# A Nanobody Against Tyrosine Phenol-Lyase

A phenylalanine sits on a helix of bacterial tyrosine phenol-lyase, its broad aromatic ring flanked by isoleucines and lysines. It is the landmark of the site examined here with a nanobody binder.

Target sequence: MFLDARRFCPHLKQEEDFPAQALAAAIYVECGVRTMERGIISAGRDIKTGENHHPKLETVRITIPRRVYTYTHMDLVADGIIHLFKHKQDIKGLRFVYEPKQLRFFTARFEQK

Starting nanobody: QVQLVESGGGLVQTGDSLRLSCAASGRTDGVFLMGWFRQAPGKERELVAAITLESGRLYYADFAKGRFTISRDNAKNMLYLRMSSLKPEDTAVYYCAAFAFVEEGGRTVLRDYWGQGTQVTVSS

Folding the sequences together gives this model.
């Protein structure tokens, strides 16, 4: 199953080159976290930047530290997956992500906008 | 690449307890989230409970809170669901699921894996 980053993060549509693991992880985590936890991103969840200084949401870079990608990042993706299953009616774009192969998912997402 | 085999389902009475087991095998090194889902006839598949493998974070559906407990034995690659105070509305096929990051063609993709399901039937 794949999460439709455009569904959760409309402002990330301009970055069409998100196949790298860091890119995919950043999109799912940042958007799913904000959508899932009622402001997980705003709280800067276990990321110190969120406590004193919120990264500007539209400027949240795809540059993810490898440490974040290990534990905290996986937890944020898990939150996104769980949120998606709890709110299935909001996943219209995810039908193609749920069914097609990765190549199809990447291409279909781009077209289906 | 990840095989999931559920067991422990069966016919029980209202108020009974039951423990479901899920054995995971194959290439499990990318798995980061596992869970139990259920599907009753004519309904969509729904979350029951889930657990993250590294941090141990727990998720429960509202109907499961206080009655169901998810747990994992990392050494045995086993996932469990202890269900207590069972009700007829808990009757469903229960599926084990795993979510993994997998490397494919130089990209990291999210994959979901599902078992065949185990039937739980709760009689009045």
């Amino acid at each position: 199953m794949f999460l439709d980053a455009r569904r959760f993060c409309p402002h990330l549509k301009q970055e069409e080159d998100f196949p790298a693991q860091a890119l995919a992880a950043a999109i799912y985590v940042e958007c799913g976290v904000r959508t899932m936890e009622r402001g997980i991103i705003s709280a800067g969840r276990d990321i110190k930047t969120g406590e004193n200084h919120h990264p500007k949401l539209e400027t949240v870079r795809i540059t993810i530290p490898r440490r974040v990608y290990t534990y905290t990042h996986m937890d944020l993706v898990a939150d996104g997956i769980i949120h998606l299953f709890k709110h299935k009616q909001d996943i219209k774009g995810l039908r193609f992500v749920y069914e097609p192969k990765q190549l199809r998912f990447f291409t279909a997402r781009f077209e289906q906008k | 690449q990840v095989q999931l085999v559920e067991s422990g389902g069966g016919l029980v009475q209202t108020g009974d307890s039951l423990r479901l087991s899920c054995a995971a095998s194959g290439r499990t090194d990318g798995v980061f989230l596992m869970g139990w889902f259920r599907q009753a006839p004519g309904k969509e598949r729904e979350l029951v409970a889930a657990i993250t493998l590294e941090s141990g974070r727990l998720y429960y559906a509202d109907f499961a809170k206080g009655r169901f407990t998810i747990s994992r034995d990392n050494a045995k690659n086993m996932l469990y669901l202890r269900m207590s105070s069972l009700k007829p509305e808990d009757t469903a096929v229960y599926y084990c699921a795993a979510f993994a990051f997998v490397e494919e063609g130089g990209r990291t993709v999210l994959r979901d894996y599902w078992g065949q399901g185990t039937q739980v039937t709760v009689s009045s």

All structures and effects on binding are computed, not measured. Each round mutates the parent, the best design so far. Mutations always belong to the binder, and numbering runs sequentially along each chain rather than by an antibody scheme.

## Round 1: Arg57Tyr/Tyr59Arg/Phe99Met/Arg111Leu

Swap in Arg57Tyr/Tyr59Arg/Phe99Met/Arg111Leu and the nanobody ends up a weaker predicted binder. Arginine and tyrosine trade places in CDR2, while CDR3 loses a ring and a charge. Neither parent nor variant can be placed reliably on the target, so contacts offer no explanation.

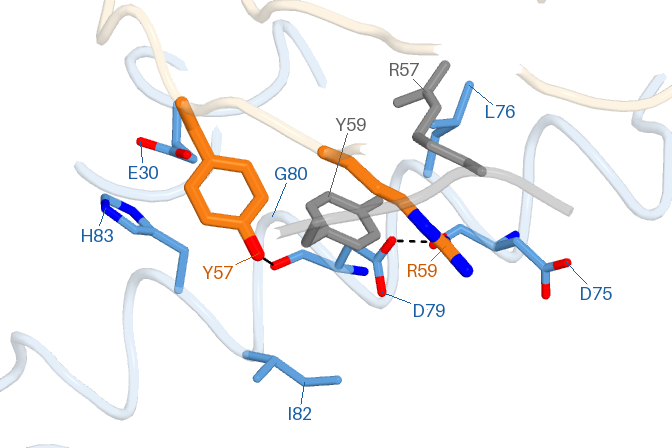
Tyr59Arg and Arg57Tyr with target Asp75, Asp79 and Ile82, showing old side chains in gray, new ones in orange and target residues in blue. Only one of the repeated predictions is pictured each time, with dashes for its possible hydrogen bonds; the text counts only contacts that most of the models share.

## Round 2: Val102Glu/Arg107Trp/Arg111Tyr/Asp112Leu

With CDR3 modified through Val102Glu/Arg107Trp/Arg111Tyr/Asp112Leu, predicted affinity holds about steady. The variant does adopt a defined position, with Trp107 against target Thr63, Ile64 and Pro65. Its Tyr111 meets target Phe2 and hydrogen-bonds to Arg61, its Leu112 touches target Leu3, and its Glu102 finds no lasting partner. These plausible contacts bring no clear advantage, and the parent stays.

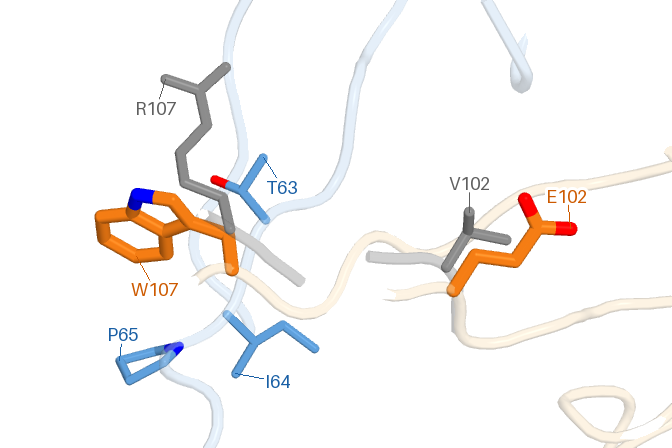
Arg107Trp and Val102Glu with target Thr63, Ile64 and Pro65, the parent overlaid on the variant's pose.

## Round 3: Phe101Leu/Leu110Ala/Arg111Phe

Compared with the parent, Phe101Leu/Leu110Ala/Arg111Phe produces roughly equivalent modelled binding. Two hydrophobic CDR3 side chains shrink and a charged one turns aromatic. No dependable binding mode emerges, and the mutations are dropped.

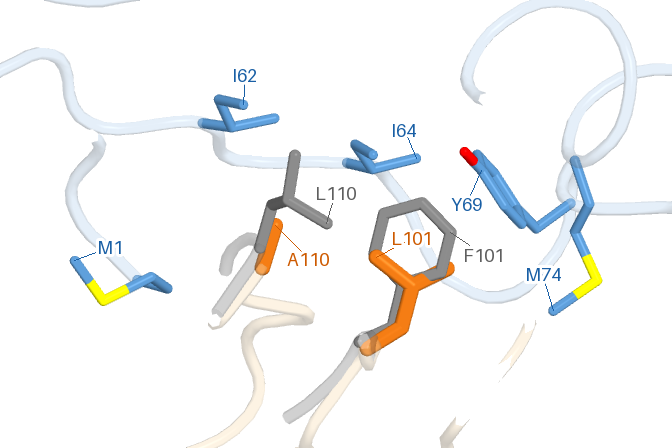
Leu110Ala and Phe101Leu in an overlay with target Ile62, Ile64 and Met74.

## Round 4: Glu54Gly/Phe99Met/Asp112Glu

The Glu54Gly/Phe99Met/Asp112Glu variant is predicted to bind less tightly than the parent. CDR2 loses an acid, while CDR3 gives up a ring and lengthens an acid. With the geometry uncertain, no single change can be blamed.

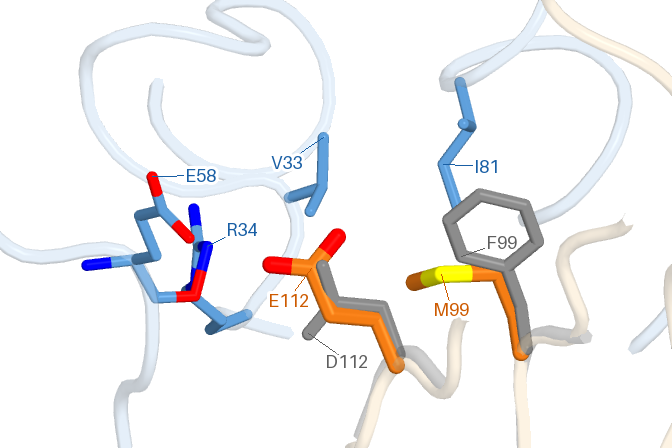
Asp112Glu and Phe99Met in an overlay with target Val33, Arg34, Glu58 and Ile81.

## Round 5: Ser55Gly/Arg57Lys/Tyr59Ile/Leu110Tyr

Following Ser55Gly/Arg57Lys/Tyr59Ile/Leu110Tyr, the modelled complex is less stable. CDR2 sheds two hydroxyl groups and CDR3 gains a bulky phenol, but their surroundings on the target remain unresolved.

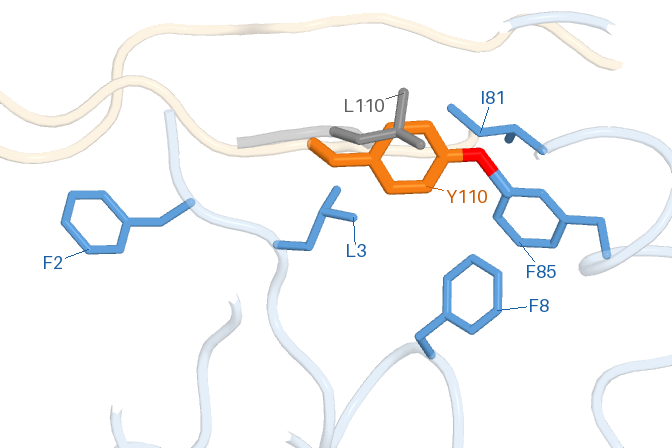
Leu110Tyr in an overlay with target Phe2, Leu3, Ile81 and Phe85.

## Round 6: Phe32Leu/Leu33Ile/Phe101Val/Arg107Gly

The Phe32Leu/Leu33Ile/Phe101Val/Arg107Gly variant shows poorer predicted binding. Removing rings from CDR1 and CDR3 may leave less hydrophobic surface to bury, although no trustworthy structure supports that inference.

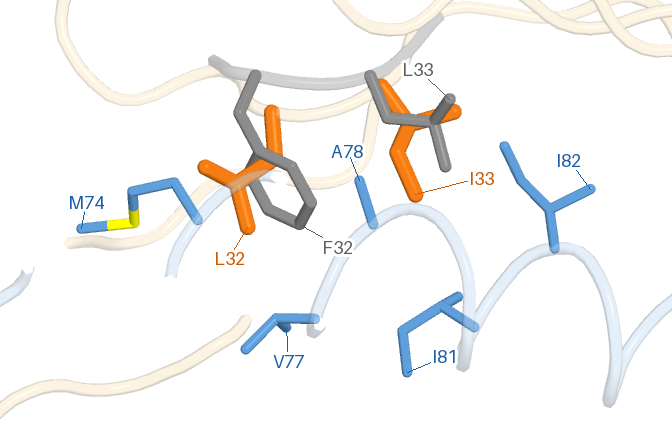
Phe32Leu and Leu33Ile in an overlay with target Met74, Val77, Ala78, Ile81 and Ile82.

## Round 7: Glu54Gln/Ser55Gly/Phe101Asp

Introduce Glu54Gln/Ser55Gly/Phe101Asp and the binder comes out weaker in the prediction. The sharpest change puts a carboxylate, costly to bury, in place of a CDR3 ring. Whether it would be buried is unclear, since the nanobody's placement is still doubtful.

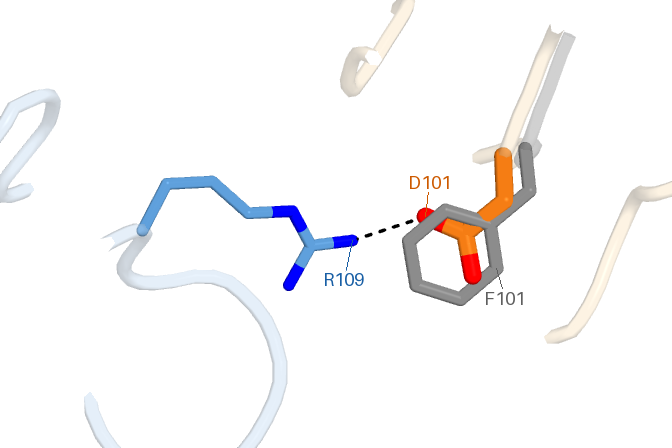
Phe101Asp in an overlay with target Arg109.

## Round 8: Thr52Leu/Glu54Asp/Arg111Lys

When the binder is altered through Thr52Leu/Glu54Asp/Arg111Lys, its computed affinity falls. All charges are preserved, while side-chain size and reach change in CDR2 and CDR3. There are no reliable contacts to account for the loss.

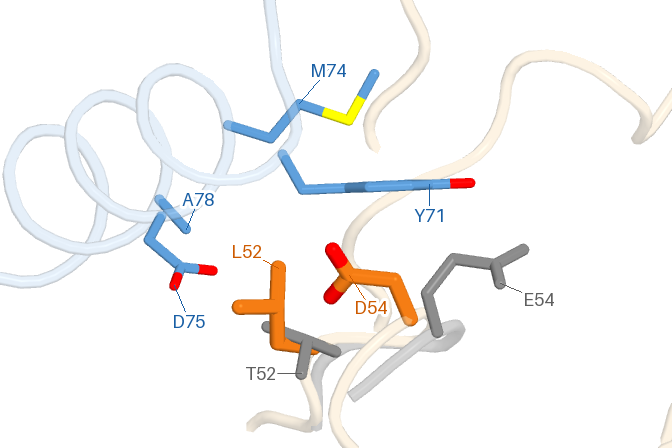
Thr52Leu and Glu54Asp in an overlay with target Tyr71, Met74, Asp75 and Ala78.

## Round 9: Arg57Glu/Tyr59Arg/Arg111Tyr

Relative to the parent, Arg57Glu/Tyr59Arg/Arg111Tyr gives looser predicted binding. The binder's Tyr111 had defined partners in round 2, but alongside these rearranged CDR2 charges it is not enough to settle the complex.

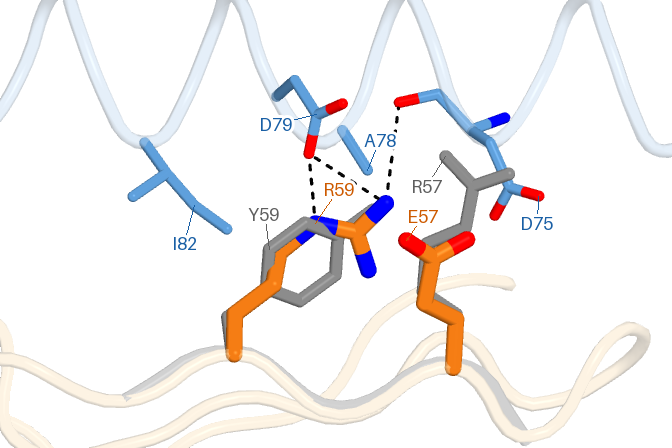
Tyr59Arg and Arg57Glu in an overlay with target Asp75, Asp79 and Ile82.

## Round 10: Leu33Val/Arg57His/Glu104His/Thr108Tyr

The Leu33Val/Arg57His/Glu104His/Thr108Tyr variant is expected to hold the target less tightly. All three CDRs change without yielding a credible orientation, so the cause is open. The starting sequence remains the parent.

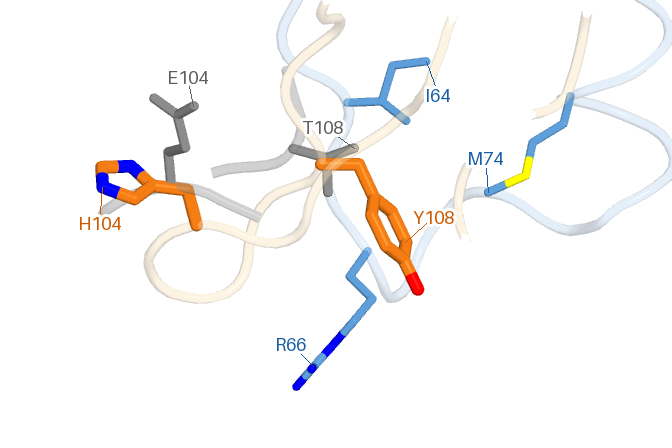
Thr108Tyr and Glu104His in an overlay with target Ile64, Arg66 and Met74.

## Round 11: Ser55Asn/Glu103Pro/Thr108Glu/Val109Gln

After Ser55Asn/Glu103Pro/Thr108Glu/Val109Gln, the predicted complex is far more stable, and the variant becomes the parent. A defined interface appears. In CDR3, Glu108 pairs backbone to backbone with target Ile64 and forms a salt bridge to Arg66, while Gln109 hydrogen-bonds to target Arg61. In CDR2, Asn55 hydrogen-bonds to Asp75 on the target helix.

The binder's Pro103 has no persistent contact, though it may stiffen the loop for pairing with the target strand. The four mutations share the credit.

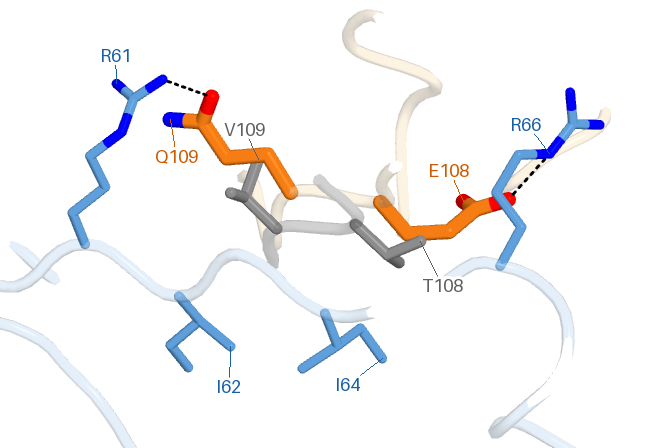
Thr108Glu and Val109Gln in an overlay with target Arg61, Ile62, Ile64 and Arg66.

## Round 12: Glu54Gln/Asn55Ser/Glu108Thr

The Glu54Gln/Asn55Ser/Glu108Thr variant shows much poorer computed binding. Binder positions 54 and 55 still reach target Tyr71 and Asp75. Position 108 keeps its backbone bond to target Ile64 but loses its packing and salt bridge with Arg66.

Elsewhere, binder Glu44, Arg45 and Phe99 lose packing against target Lys88, Met1 and Phe2, respectively, while binder Leu110 gains target Ile81. The cost may therefore reflect a broader shift as well as the missing ion pair.

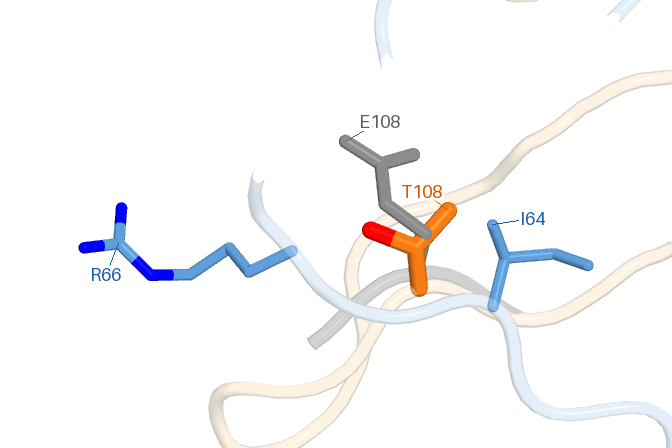
Glu108Thr with target Ile64 and Arg66.

## Round 13: Phe99Leu/Glu104Asp/Asp112Gly

Put in Phe99Leu/Glu104Asp/Asp112Gly and the nanobody becomes a far weaker predicted binder. In the parent, Phe99 nestles among target Phe2, Ile81 and Phe85, Glu104 forms a salt bridge with target Arg61, and Asp112 hydrogen-bonds to the backbone of target Met1 and Phe2. The variant has no settled binding mode. Leucine may underfill the hydrophobic cluster, and glycine has no side chain to accept hydrogen bonds.

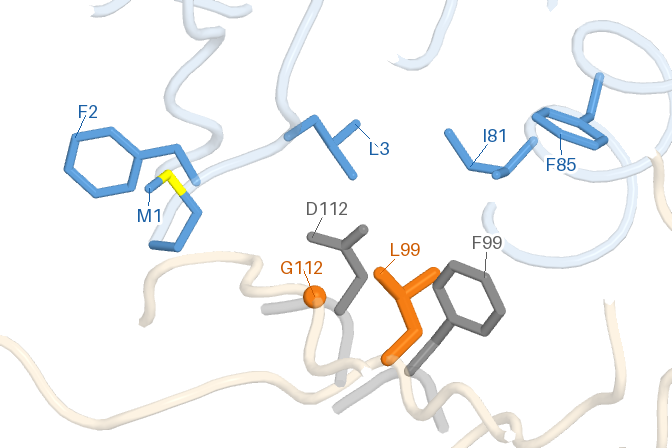
Phe99Leu and Asp112Gly with target Met1, Phe2, Ile81 and Phe85.

## Round 14: Arg107Pro/Glu108Thr/Gln109Val

Set against the parent, Arg107Pro/Glu108Thr/Gln109Val yields much looser modelled binding. This CDR3 stretch had followed the target strand, with Arg107 on Thr63 and Ile64, Glu108 on Ile64 and Arg66, and Gln109 bonded to Arg61. Its placement now becomes uncertain. Proline may distort the backbone pairing, and valine cannot make glutamine's side-chain hydrogen bond.

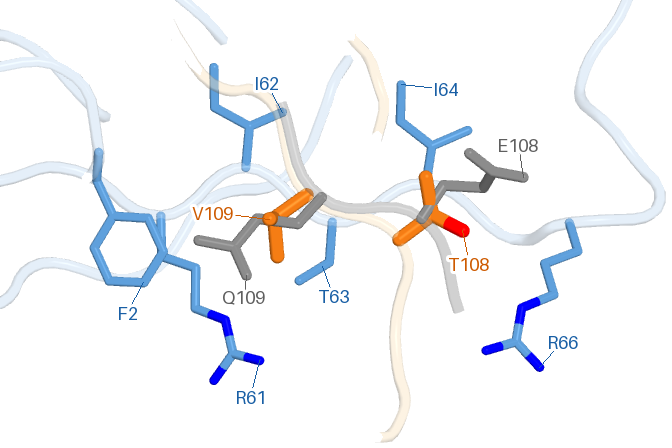
Glu108Thr and Gln109Val with target Arg61, Thr63, Ile64 and Arg66.

## Round 15: Leu33Val/Tyr59Phe/Phe99Tyr

The Leu33Val/Tyr59Phe/Phe99Tyr variant is predicted to bind far less tightly. The parent's Leu33 covers target Ala78, Ile81 and Ile82, and its Tyr59 rests on Ile82 while hydrogen-bonding to Asp79. The mutations shorten the first, strip the hydroxyl from the second, and add a hydroxyl in the nonpolar surroundings of binder position 99. Any of these seemingly conservative changes could explain why the complex loses definition.

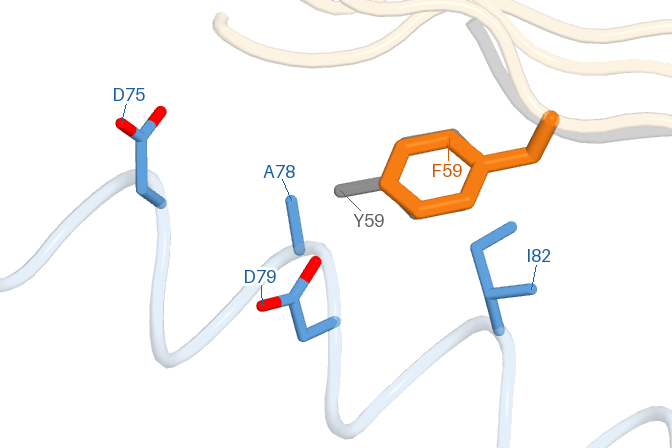
Tyr59Phe with target Asp75, Ala78, Asp79 and Ile82, the variant overlaid on the parent's pose.

## Round 16: Phe99Tyr/Phe101Tyr/Arg107Gly

Following Phe99Tyr/Phe101Tyr/Arg107Gly, the computed complex is much less stable. The parent's Phe101 lies among target Ile64, Tyr69, Met74 and Val77, so both new hydroxyls are added at largely hydrophobic sites. Desolvating them may be costly, and glycine may loosen CDR3. The variant cannot be placed reliably, as in round 15, although neither round isolates their shared Phe99Tyr.

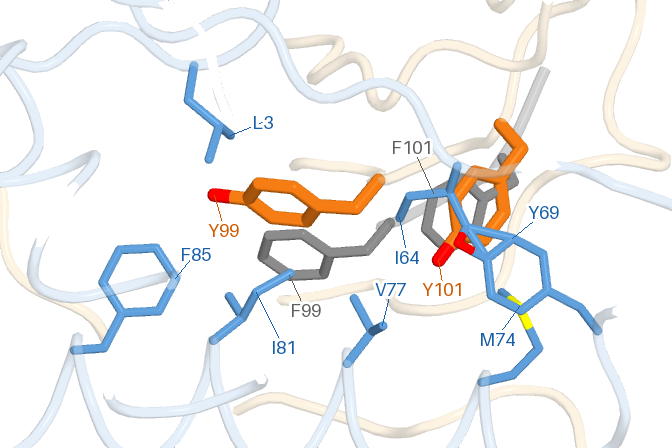
Phe101Tyr and Phe99Tyr with target Ile64, Tyr69, Met74, Val77, Ile81 and Phe85.

## Round 17: Gly106Asp/Arg107Asp/Asp112Glu

The Gly106Asp/Arg107Asp/Asp112Glu variant shows better predicted binding and becomes the parent. Where glycine only grazed target Pro65 and Arg66, Asp106 makes a main-chain hydrogen bond with Arg66, and the backbone of binder Gly105 also engages that residue. Glu112 packs along target Met1, Phe2 and Leu3, bonding to the backbone of the latter two, whereas aspartate bonded to the first two.

These gains apparently outweigh lighter contact at binder position 107 and the loss of Gln109's bond to target Arg61. A more acidic loop may also suit this arginine-bearing strand. Asp112Glu was part of a losing set in round 4, so it guarantees no gain by itself.

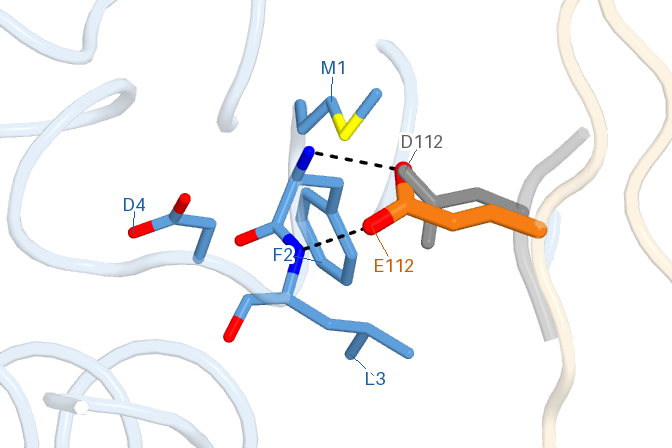
Asp112Glu with target Met1, Phe2, Leu3 and Asp4.

## Round 18: Ala100Ser/Val102Pro/Glu108Thr

Swap in Ala100Ser/Val102Pro/Glu108Thr and the result is a stronger predicted binder, which is carried forward. Ser100, like alanine, has no regular target partner, and Pro102 newly brushes target Arg66. Thr108 preserves the backbone bond to target Ile64 and the packing on Ile64 and Arg66. Binder Asp107 gains packing on target Thr63 as Gln109 loses it, and Glu104 gives up its salt bridge to target Arg61.

The contacts do not readily explain the gain, though proline may help preorganize the loop. Glu108Thr accompanied large losses in rounds 12 and 14, but here the parent's Glu108 already lacks its salt bridge, which may make it easier to replace.

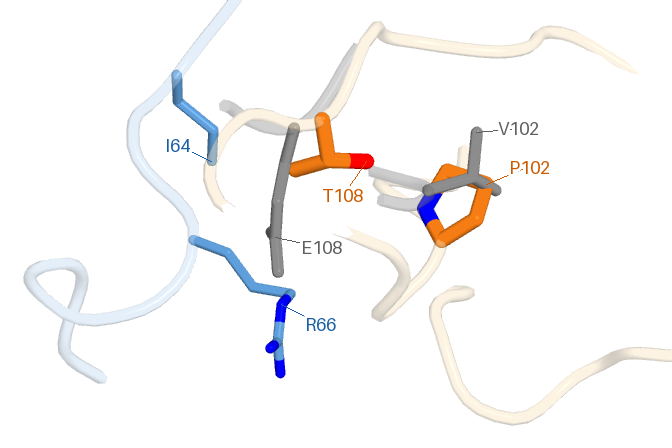
Glu108Thr and Val102Pro with target Ile64 and Arg66.

## Round 19: Thr52Ala/Pro102Leu/Pro103Val/Asp106Asn

With the binder modified through Thr52Ala/Pro102Leu/Pro103Val/Asp106Asn, predicted affinity falls steeply. Local changes are modest: Ala52 skims target Ala78 but no longer Asp75, Leu102 loses a glancing contact with target Arg66, Val103 packs against that arginine, and Asn106 keeps the backbone bond to it.

Farther away, binder Phe99 trades target Phe2 and Phe85 for Leu3, and binder Phe101 trades target Ile62 for Tyr69 and Val77. Removing both prolines may unseat these rings, and the lost negative charge may also matter.

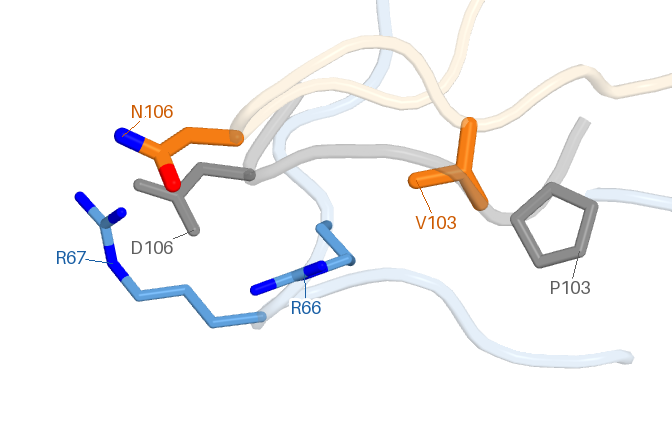
Asp106Asn and Pro103Val with target Arg66 and Arg67.

## The resulting design

The best design is that of round 18, predicted to bind far better than the start. It carries Ser55Asn/Ala100Ser/Val102Pro/Glu103Pro/Gly106Asp/Arg107Asp/Val109Gln/Asp112Glu, with position 108 back at threonine.

Final nanobody: QVQLVESGGGLVQTGDSLRLSCAASGRTDGVFLMGWFRQAPGKERELVAAITLENGRLYYADFAKGRFTISRDNAKNMLYLRMSSLKPEDTAVYYCAAFSFPPEGDDTQLREYWGQGTQVTVSS

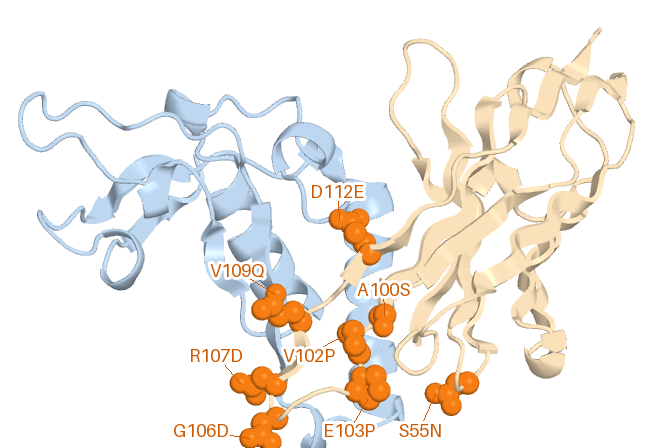
The whole final complex, with the target pale blue, the binder pale orange and side chains that differ from the start as orange spheres.

## What this target asks of a binder

The predictions favor a hydrophobic core with a polar rim. Binder Phe32 and Leu33 cover the target helix around Ala78 and Ile81, Phe99 joins target Phe2, Ile81 and Phe85, and Phe101 meets target Ile62, Ile64 and Met74. The nanobody's framework residues Phe37, Leu47 and Trp114, never varied, extend this surface. At the rim, binder Asn55 and Tyr59 hydrogen-bond to target Asp75 and Asp79, while binder Arg57 and Glu44 form salt bridges with target Asp79 and Lys88.

They also favor an acidic CDR3 with prolines at 102 and 103. Its backbone at 106, 108 and 110 pairs with target Arg66, Ile64 and Ile62, and either glutamate or threonine can serve at 108, depending on context. Binder Asp107 forms a salt bridge with target Arg34, and Glu112 holds the backbone at the start of the target chain.

The models disfavor combinations that shrink the core side chains, add hydroxyls at 99 or 101, remove the hydroxyl at 59, put proline at 107 or replace the proline pair. Because every mutation is tested in company, these preferences are inferences from groups of changes.